# Redesigning a three-helix minibinder against the NsrR repressor

The target is NsrR from Clostridia, an HTH-type transcriptional repressor; proteins of this family sense nitric oxide and control genes that respond to it. The chain used here may be only one domain of the full protein.

Target sequence: MKRKDNNSGFFLFWRGAIMQLKITTDYAIRIVYYLACRGEVITASELAYELKIPESYIPKITKKLKEANIITACEGIKGGYSLVKKTEDISLFDIISSTEVTMKLNRCLEEDGFCSRNATEHCKVHKILLDVQQTYDNLLKGIKVSEIIKPDADELSE

The site has two neighboring parts. One is a loop, Gln20 to Lys22, running into a helix that presents Ile23, Thr24 and Tyr27. The other begins at Pro54 and continues into a helix carrying Glu55, Ser56, Tyr57, Pro59 and Lys60. The surface is mixed: greasy and aromatic patches sit beside exposed backbone, a positive charge at Lys60 and a negative one at Glu55.

The binder is a 66-residue minibinder, and its first two helices face this site.

Starting design: GYPRREVSEEMELFLDVLEESDSPKIRAKAVEELRAFYRAVRAENDPEMIALIEPYYARFRERFGQ

The two are predicted to dock like this:
Amino acid sequence: MKRKDNNSGFFLFWRGAIMQLKITTDYAIRIVYYLACRGEVITASELAYELKIPESYIPKITKKLKEANIITACEGIKGGYSLVKKTEDISLFDIISSTEVTMKLNRCLEEDGFCSRNATEHCKVHKILLDVQQTYDNLLKGIKVSEIIKPDADELSE
Amino acid sequence: GYPRREVSEEMELFLDVLEESDSPKIRAKAVEELRAFYRAVRAENDPEMIALIEPYYARFRERFGQ
């Protein structure tokens, strides 16, 4: 489909909700959050049960988190997982980037390409998208797991 | 109801686990969980989701003798 059509090709391109995080990323955030709250070694079975994640997925997700140096596998009869870093040293960016193929919000922000037509117009749009990307990345890098697990002020007042 | 992306992503993940895992215990769990997910999706009687999930389930049965 040629891109000069009346936007029909553009709509088909965006049909898949490109801005949505993968389900494995959602599961990875749940796992890190739970490990942080518990502060101990937790088995795959407990992670699956408590977090409503299919148990068979756990090793695949934890492999990515281990490769990113966020968690470690601990020895024991059943095994288990714990955080490698302090919760103030783990950002949402770290977790999401460990499980997503790309952090780029738009295809044109990938290393292989600026959209190649009309350089004047596309440079302005590209610049705006780059600024949005940088803001998105910085926001996620600034959100630490330690802040996520803090009790809300309302909970402390009880 | 299940969104289209969730159905395809879950089935792809189950198949990846079955293909990649060296653990008979994890593979058995994946079979159990995949079948449960398939039944849950079909129980909603959405023809679009049934058409989406059936090729994945056929691949599961063929590849893994289920």

On the binder's helix 1, Arg5 and Glu9 met the Gln20–Ile23 stretch, Glu10, Leu13, Phe14 and Val17 gathered around Tyr57, and Glu20 formed a salt bridge with Lys60. On helix 2, Ile26, Lys29 and Glu33 covered Pro54 to Pro59. All structures and binding effects described here were calculated; none was measured in a laboratory.

## Round 1: A30H

The mutation A30H, on binder helix 2, was predicted to be strongly deleterious, and the starting design was kept. Ala30 had made only slight contact with the target's Ser56. With His30 the binder could not be placed reliably, so its new contacts cannot be read. Histidine is much larger than alanine, and there was probably too little room for it so close to the target.

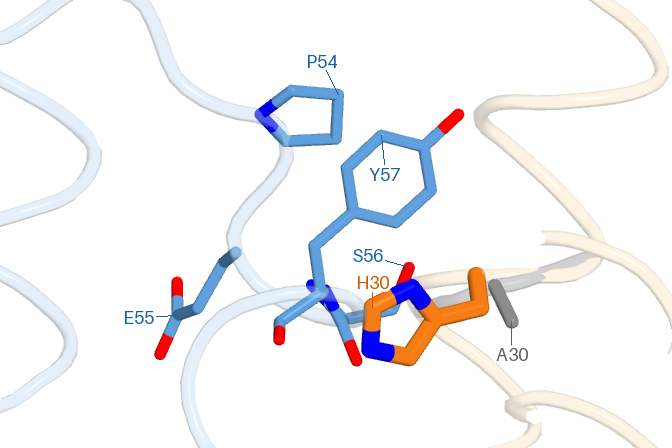
Close-up of A30H laid onto the earlier design's pose, with the old side chain in gray, the new one in orange, and target residues Pro54, Glu55, Ser56 and Tyr57 in blue. These views use one predicted model apiece and draw its polar contacts as dashes; only those that persist from model to model count as bonds in the text.

## Round 2: L13Y

On helix 1, L13Y was predicted to impair binding by a large margin, so the starting design remained the best design so far. Leu13 had rested against the target's Thr24, Tyr57 and Lys60. No dependable arrangement emerged for Tyr13. A likely reason is size: tyrosine is bulkier than leucine, and this position faces three target residues at once.

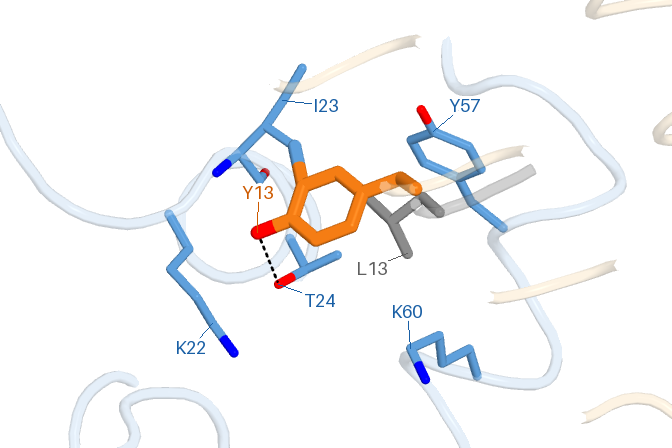
Close-up of L13Y, with target residues Lys22, Ile23, Thr24, Tyr57 and Lys60 drawn.

## Round 3: E33R

Mutation E33R, on helix 2, was also predicted to be strongly deleterious and was not carried forward. The side chain of Glu33 had hydrogen-bonded to the backbone of target residues Glu55 and Ser56 and to the Ser56 side chain, while also touching Pro54. The arginine version gave no pose that could be trusted. Replacing a negative side chain with a positive one probably cost the design these hydrogen bonds.

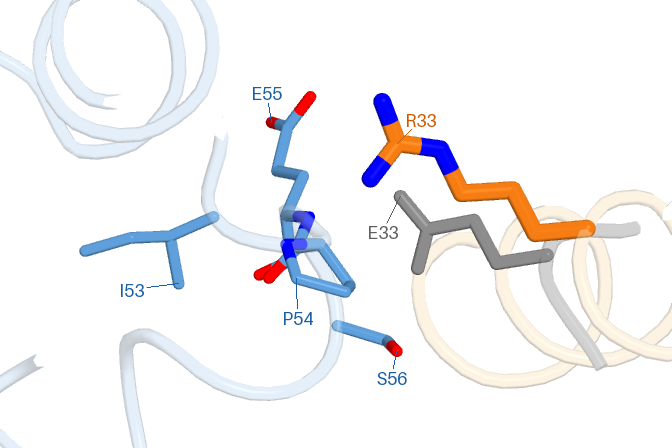
Close-up of E33R laid onto the earlier design's pose, with target residues Ile53, Pro54, Glu55 and Ser56 drawn.

## Round 4: L13M + D16I

The pair L13M + D16I, both on helix 1, was predicted to impair binding severely; the starting design stayed in place. Leu13 had its contacts with target residues Thr24, Tyr57 and Lys60, and Asp16 lay at the edge of Lys60. The interface of the double mutant could not be modelled with confidence. Losing a negative charge near Lys60 may have contributed, but the two mutations were not tested apart, so neither can be blamed.

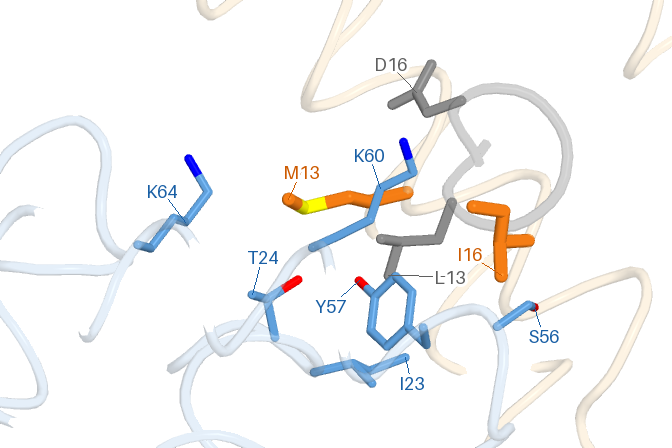
Close-up of L13M and D16I, with target residues Ile23, Thr24, Ser56, Tyr57, Lys60 and Lys64 drawn.

## Round 5: F14R

F14R, on helix 1, was predicted to improve binding and became the best design so far. Phe14 had packed against the target's Pro54 and Tyr57. Arg14 gave up Pro54 but kept Tyr57 and added a hydrogen bond to it. Leu13 also reached Ile23, while Arg5 and Glu10 lost some of their hydrogen bonds. The gain may reflect a side chain that offers Tyr57 polar as well as packing contact.

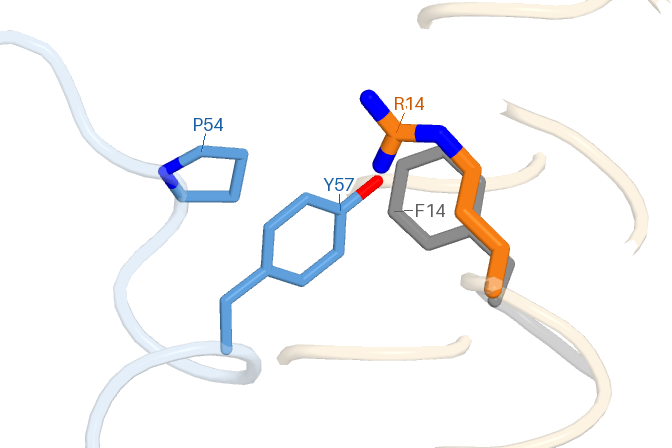
Close-up of F14R with the old binder laid onto the new pose, showing target residues Pro54 and Tyr57.

## Round 6: E10D + E12K + E20K

These three helix 1 mutations together were predicted to be strongly deleterious, and the Arg14 design was retained. Glu10 had packed on the target's Ile23 and hydrogen-bonded to Tyr57, Glu20 had held its salt bridge with Lys60, and Glu12 had no lasting contact. The triple mutant yielded no reliable interface. Placing a lysine opposite Lys60 would be expected to swap attraction for repulsion, although the individual contributions remain unknown.

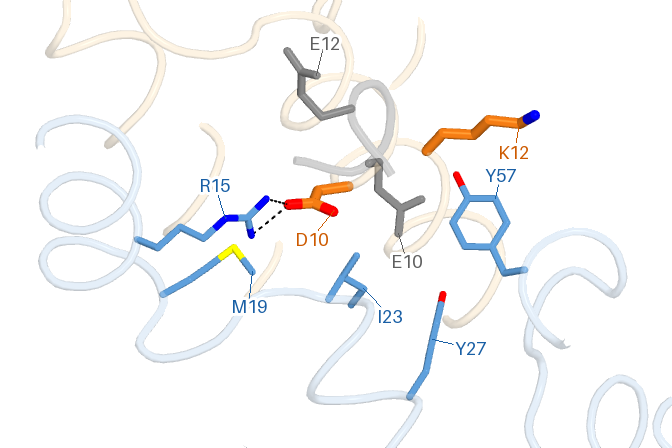
Close-up of E10D and E12K, with target residues Arg15, Met19, Ile23, Tyr27 and Tyr57 drawn.

## Round 7: E9I + E33K

E9I on helix 1 with E33K on helix 2 was predicted to impair binding greatly, leaving the Arg14 design in front. Glu9 had packed on the target's Ile23 and hydrogen-bonded to its backbone; Glu33 had bonded to the Glu55 backbone and the Ser56 side chain. Neither replacement could be seen in a credible pose. Both mutations removed a negative side chain that was hydrogen-bonding to the target, which probably hurt, but their shares cannot be separated.

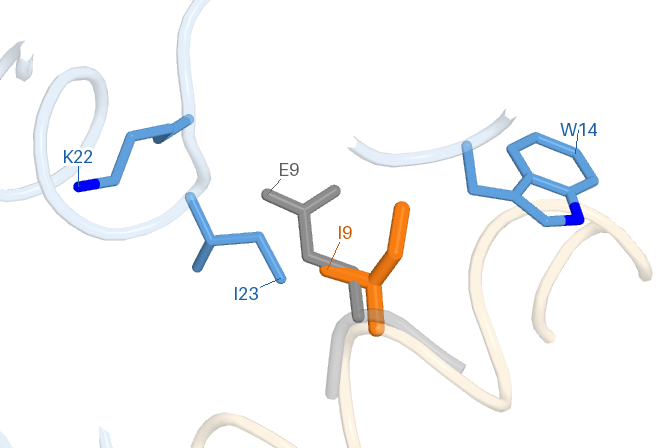
Close-up of E9I laid onto the earlier design's pose, with target residues Trp14, Lys22 and Ile23 drawn.

## Round 8: E10H + V17T + P55G

This combination was predicted to be strongly deleterious and was set aside. His10, on helix 1, packed on the target's Ile23 and Tyr57 and hydrogen-bonded to Tyr57 through both side chain and backbone. Val17 had packed on Ser56 and Tyr57, but Thr17 kept only a faint touch on Ser56. The binder's Pro55, on helix 3, had no steady contact before or after its change to glycine. Leu13 also lost Ile23 and Lys60. Threonine's greater polarity may have weakened the packing at position 17, though the three mutations arrived together.

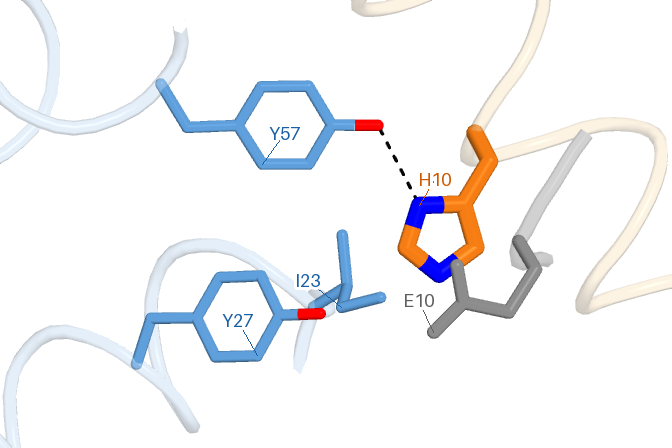
Close-up of E10H in the triple mutant, with target residues Ile23, Tyr27 and Tyr57 drawn.

## Round 9: E10H + V17I

On helix 1, E10H + V17I was predicted to be beneficial, and the pair was carried forward on top of Arg14. His10 packed on the target's Ile23 and Tyr57 and kept a hydrogen bond to Tyr57. Ile17 held the valine's contacts with Ser56 and Tyr57 and extended to Lys60, while Leu13 let go of Ile23. Isoleucine's slightly larger nonpolar side chain probably helped it cover more surface, but the credit cannot be divided between the two mutations.

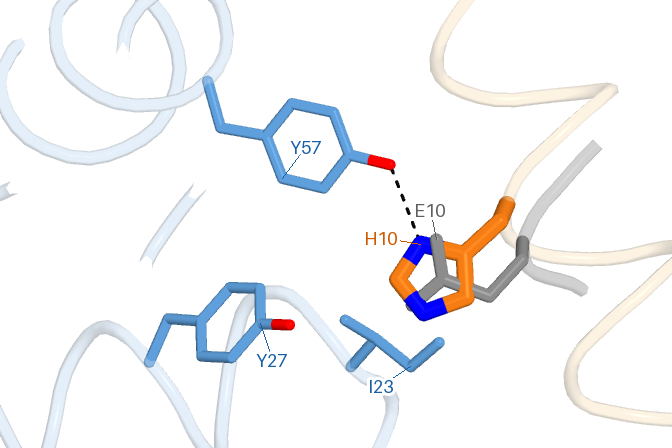
Close-up of E10H in the double mutant, with target residues Ile23, Tyr27 and Tyr57 drawn.

## Round 10: L13F + E33F

L13F on helix 1 plus E33F on helix 2 was predicted to impair binding by a wide margin, so the round 9 design stood. Leu13 had packed on the target's Thr24, Tyr57 and Lys60, and Glu33 had bonded to the backbone of Glu55 and Ser56 and to Ser56's side chain. The modelling did not settle on a believable complex. Phenylalanine has no polar group to replace the hydrogen bonds of Glu33, a plausible part of the loss, with L13F's share unresolved.

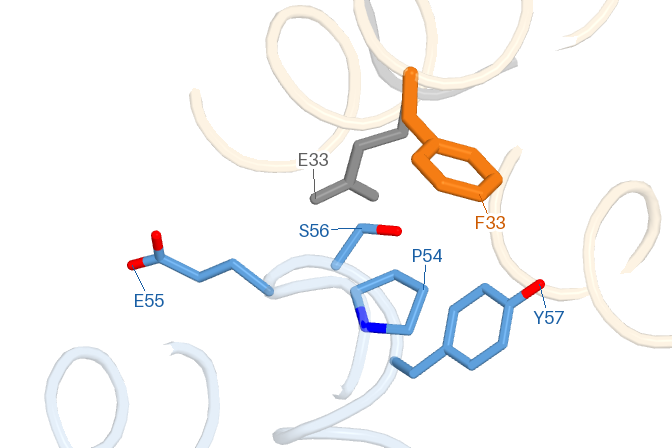
Close-up of E33F laid onto the earlier design's pose, with target residues Pro54, Glu55, Ser56 and Tyr57 drawn.

## Round 11: E20P

Near the end of helix 1, E20P was predicted to be strongly deleterious and was rejected. Glu20 had formed a salt bridge with the target's Lys60; Pro20 made no steady contact. Asp16 picked up a salt bridge with Lys60, but Leu13 lost both Thr24 and Lys60. Proline has no charge to offer Lys60, and Asp16 apparently did not make up for that.

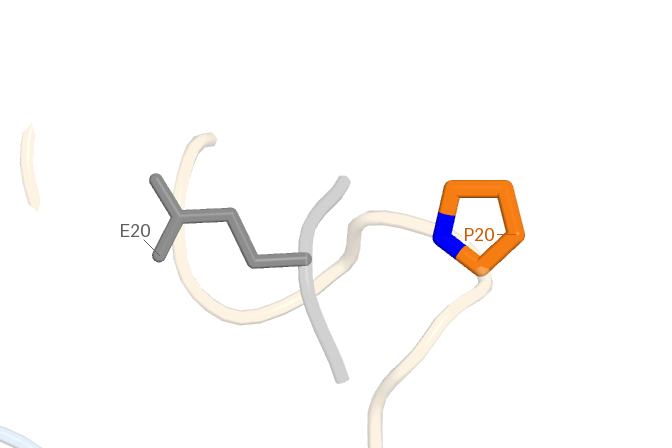
Close-up of E20P with the old binder laid onto the new pose; no target residue is close enough to be drawn.

## Round 12: E9D + L13T + R14Y

These three helix 1 mutations were together predicted to improve binding, and the result became the best design so far. Asp9 preserved the packing on the target's Ile23 and the hydrogen bond to its backbone. Thr13 kept Tyr57 and Lys60 but gave up Thr24. Tyr14 still packed on Tyr57, without Arg14's hydrogen bond. His10 gained a backbone hydrogen bond to Tyr57 and lost Ile23. Aromatic packing between Tyr14 and Tyr57 may have helped, but the contact list shows losses as well as gains and does not fully explain the improvement.

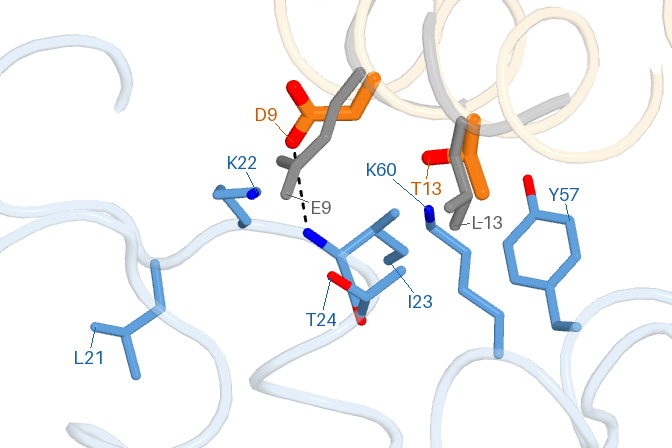
Close-up of E9D and L13T with the old binder laid onto the new pose, showing target residues Leu21, Lys22, Ile23, Thr24, Tyr57 and Lys60.

## Round 13: T13V + Y14P

T13V + Y14P, on helix 1, was predicted to be deleterious, plainly though not drastically, and the round 12 design was kept. Val13 held the target's Tyr57 and Lys60 and added Thr24. Pro14 still packed on Tyr57, but His10 lost its backbone hydrogen bond there. The loss of Tyr14's aromatic ring is a possible cause; this round alone could not separate the two mutations.

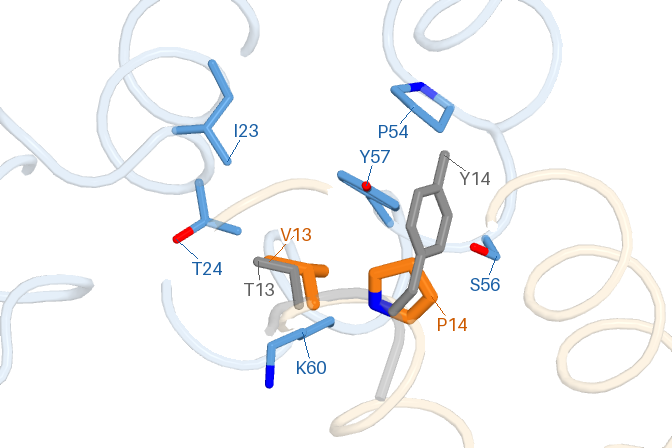
Close-up of T13V and Y14P, with target residues Ile23, Thr24, Pro54, Ser56, Tyr57 and Lys60 drawn.

## Round 14: I26V + E33D

On helix 2, I26V + E33D was predicted to impair binding strongly, and nothing was carried forward. Ile26 had packed on the target's Ser56 and Pro59, whereas Val26 only grazed Pro59. Asp33 kept its hydrogen bonds to Ser56 but lost the one to the Glu55 backbone and the packing on Pro54. Lys29 gained contact with Ser56. Both new side chains are shorter, which probably left them less able to reach the target; their separate effects are unknown.

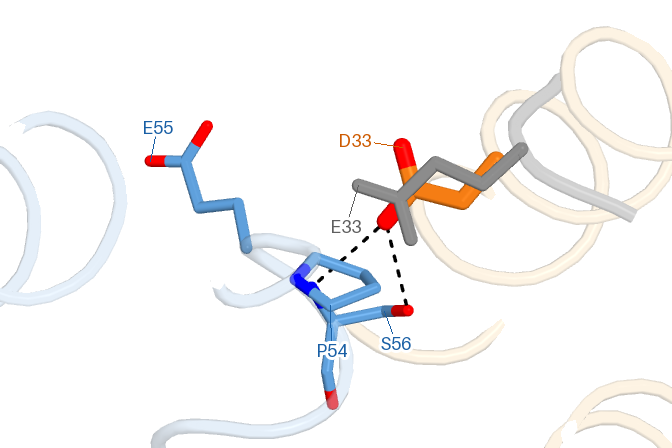
Close-up of E33D, with target residues Pro54, Glu55 and Ser56 drawn.

## Round 15: R5V

R5V, near the start of helix 1, was predicted to be neutral, and the best design so far was left unchanged. Arg5 had packed on the target's Gln20, while the smaller Val5 scarcely reached it. Meanwhile Asp9 gained packing on Lys22, and His10 on Ile23. These nearby gains may have offset the weaker contact at position 5.

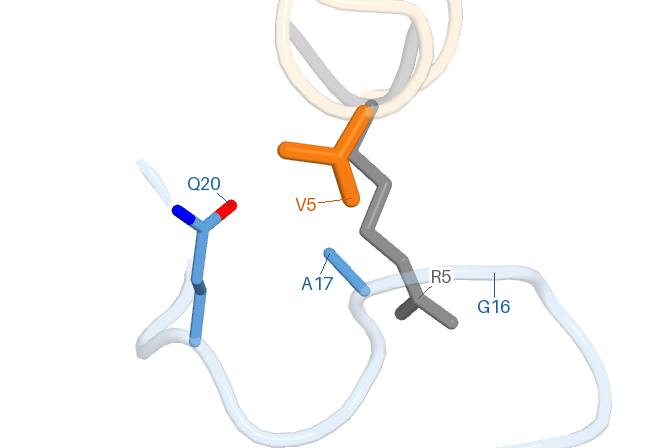
Close-up of R5V, with target residues Gly16, Ala17 and Gln20 drawn.

## Round 16: D9E + T13V

The helix 1 pair D9E + T13V was predicted to make essentially no difference, so the round 12 design was retained. Glu9 kept the hydrogen bond to the target's Ile23 backbone and added packing on Lys22. Val13 added Thr24 to Tyr57 and Lys60. Arg5 gained a hydrogen bond to Gln20, and His10 regained Ile23. Despite these extra contacts, no net benefit was predicted, and the contacts do not explain why. Because T13V was tolerated here, Y14P becomes the likelier source of the loss in round 13.

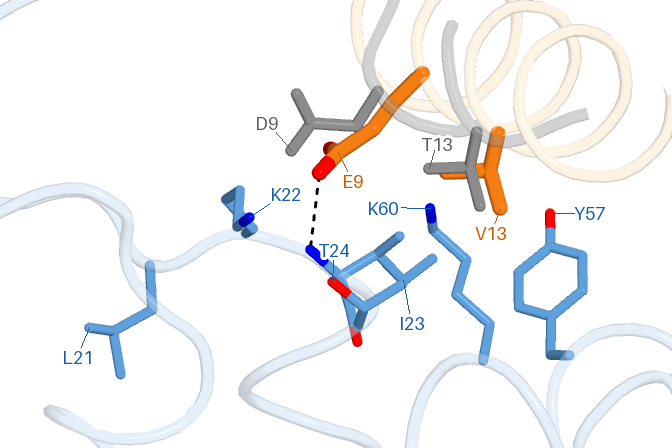
Close-up of D9E and T13V, with target residues Leu21, Lys22, Ile23, Thr24, Tyr57 and Lys60 drawn.

## The overall best design

The round 12 design finished as the overall best and was predicted to be far better than the starting design. It carries E9D + E10H + L13T + F14Y + V17I relative to the start.

Final design: GYPRREVSDHMETYLDILEESDSPKIRAKAVEELRAFYRAVRAENDPEMIALIEPYYARFRERFGQ

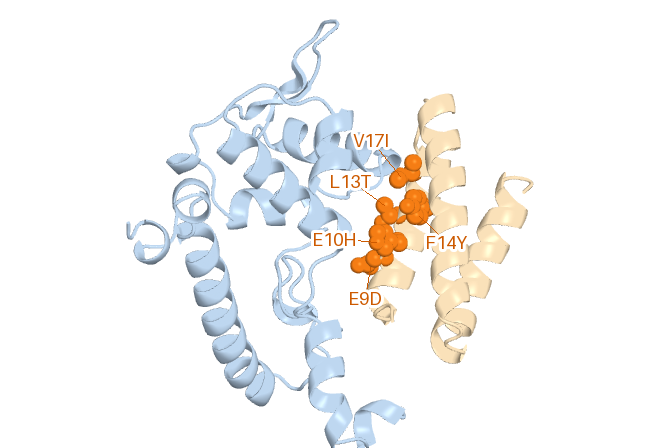
The whole final complex, with the target in pale blue, the binder in pale orange, and the side chains that differ from the start as orange spheres.

## What this target wants from a binder

The predictions favor two helices that share the work. On helix 1, position 9 should carry an acid: aspartate and glutamate both held the Ile23 backbone, while isoleucine failed alongside another mutation. Position 10 can be histidine, which met Tyr57 in the final design, though its own benefit was never isolated.

Position 13 appears to suit a modest side chain. Threonine and valine were both accepted in combinations, while tyrosine failed alone and phenylalanine failed in company. At position 14, arginine beat phenylalanine directly, and tyrosine appeared in the best design; proline is better avoided. Position 17 favors a nonpolar side chain, with isoleucine in the best design and threonine in a failed combination. At position 20, glutamate suits Lys60. Its loss to proline was costly, and lysine there would invite repulsion.

On helix 2, glutamate at position 33 is the clearest requirement. Arginine alone was strongly deleterious, and lysine, phenylalanine and even aspartate all appeared in failed combinations. Ile26 is worth keeping for its packing on Ser56 and Pro59, as is Lys29 for its salt bridge with Glu55, although Lys29 was never varied. Position 30 should stay small. Position 5 looks more forgiving, since valine there was predicted to be neutral.

The broader lesson is to keep acids where they meet Lys60 or exposed backbone, to surround Tyr57 with well-fitted packing and polar contacts, and to avoid bulk where the two proteins run close. More contacts did not always mean better predicted binding.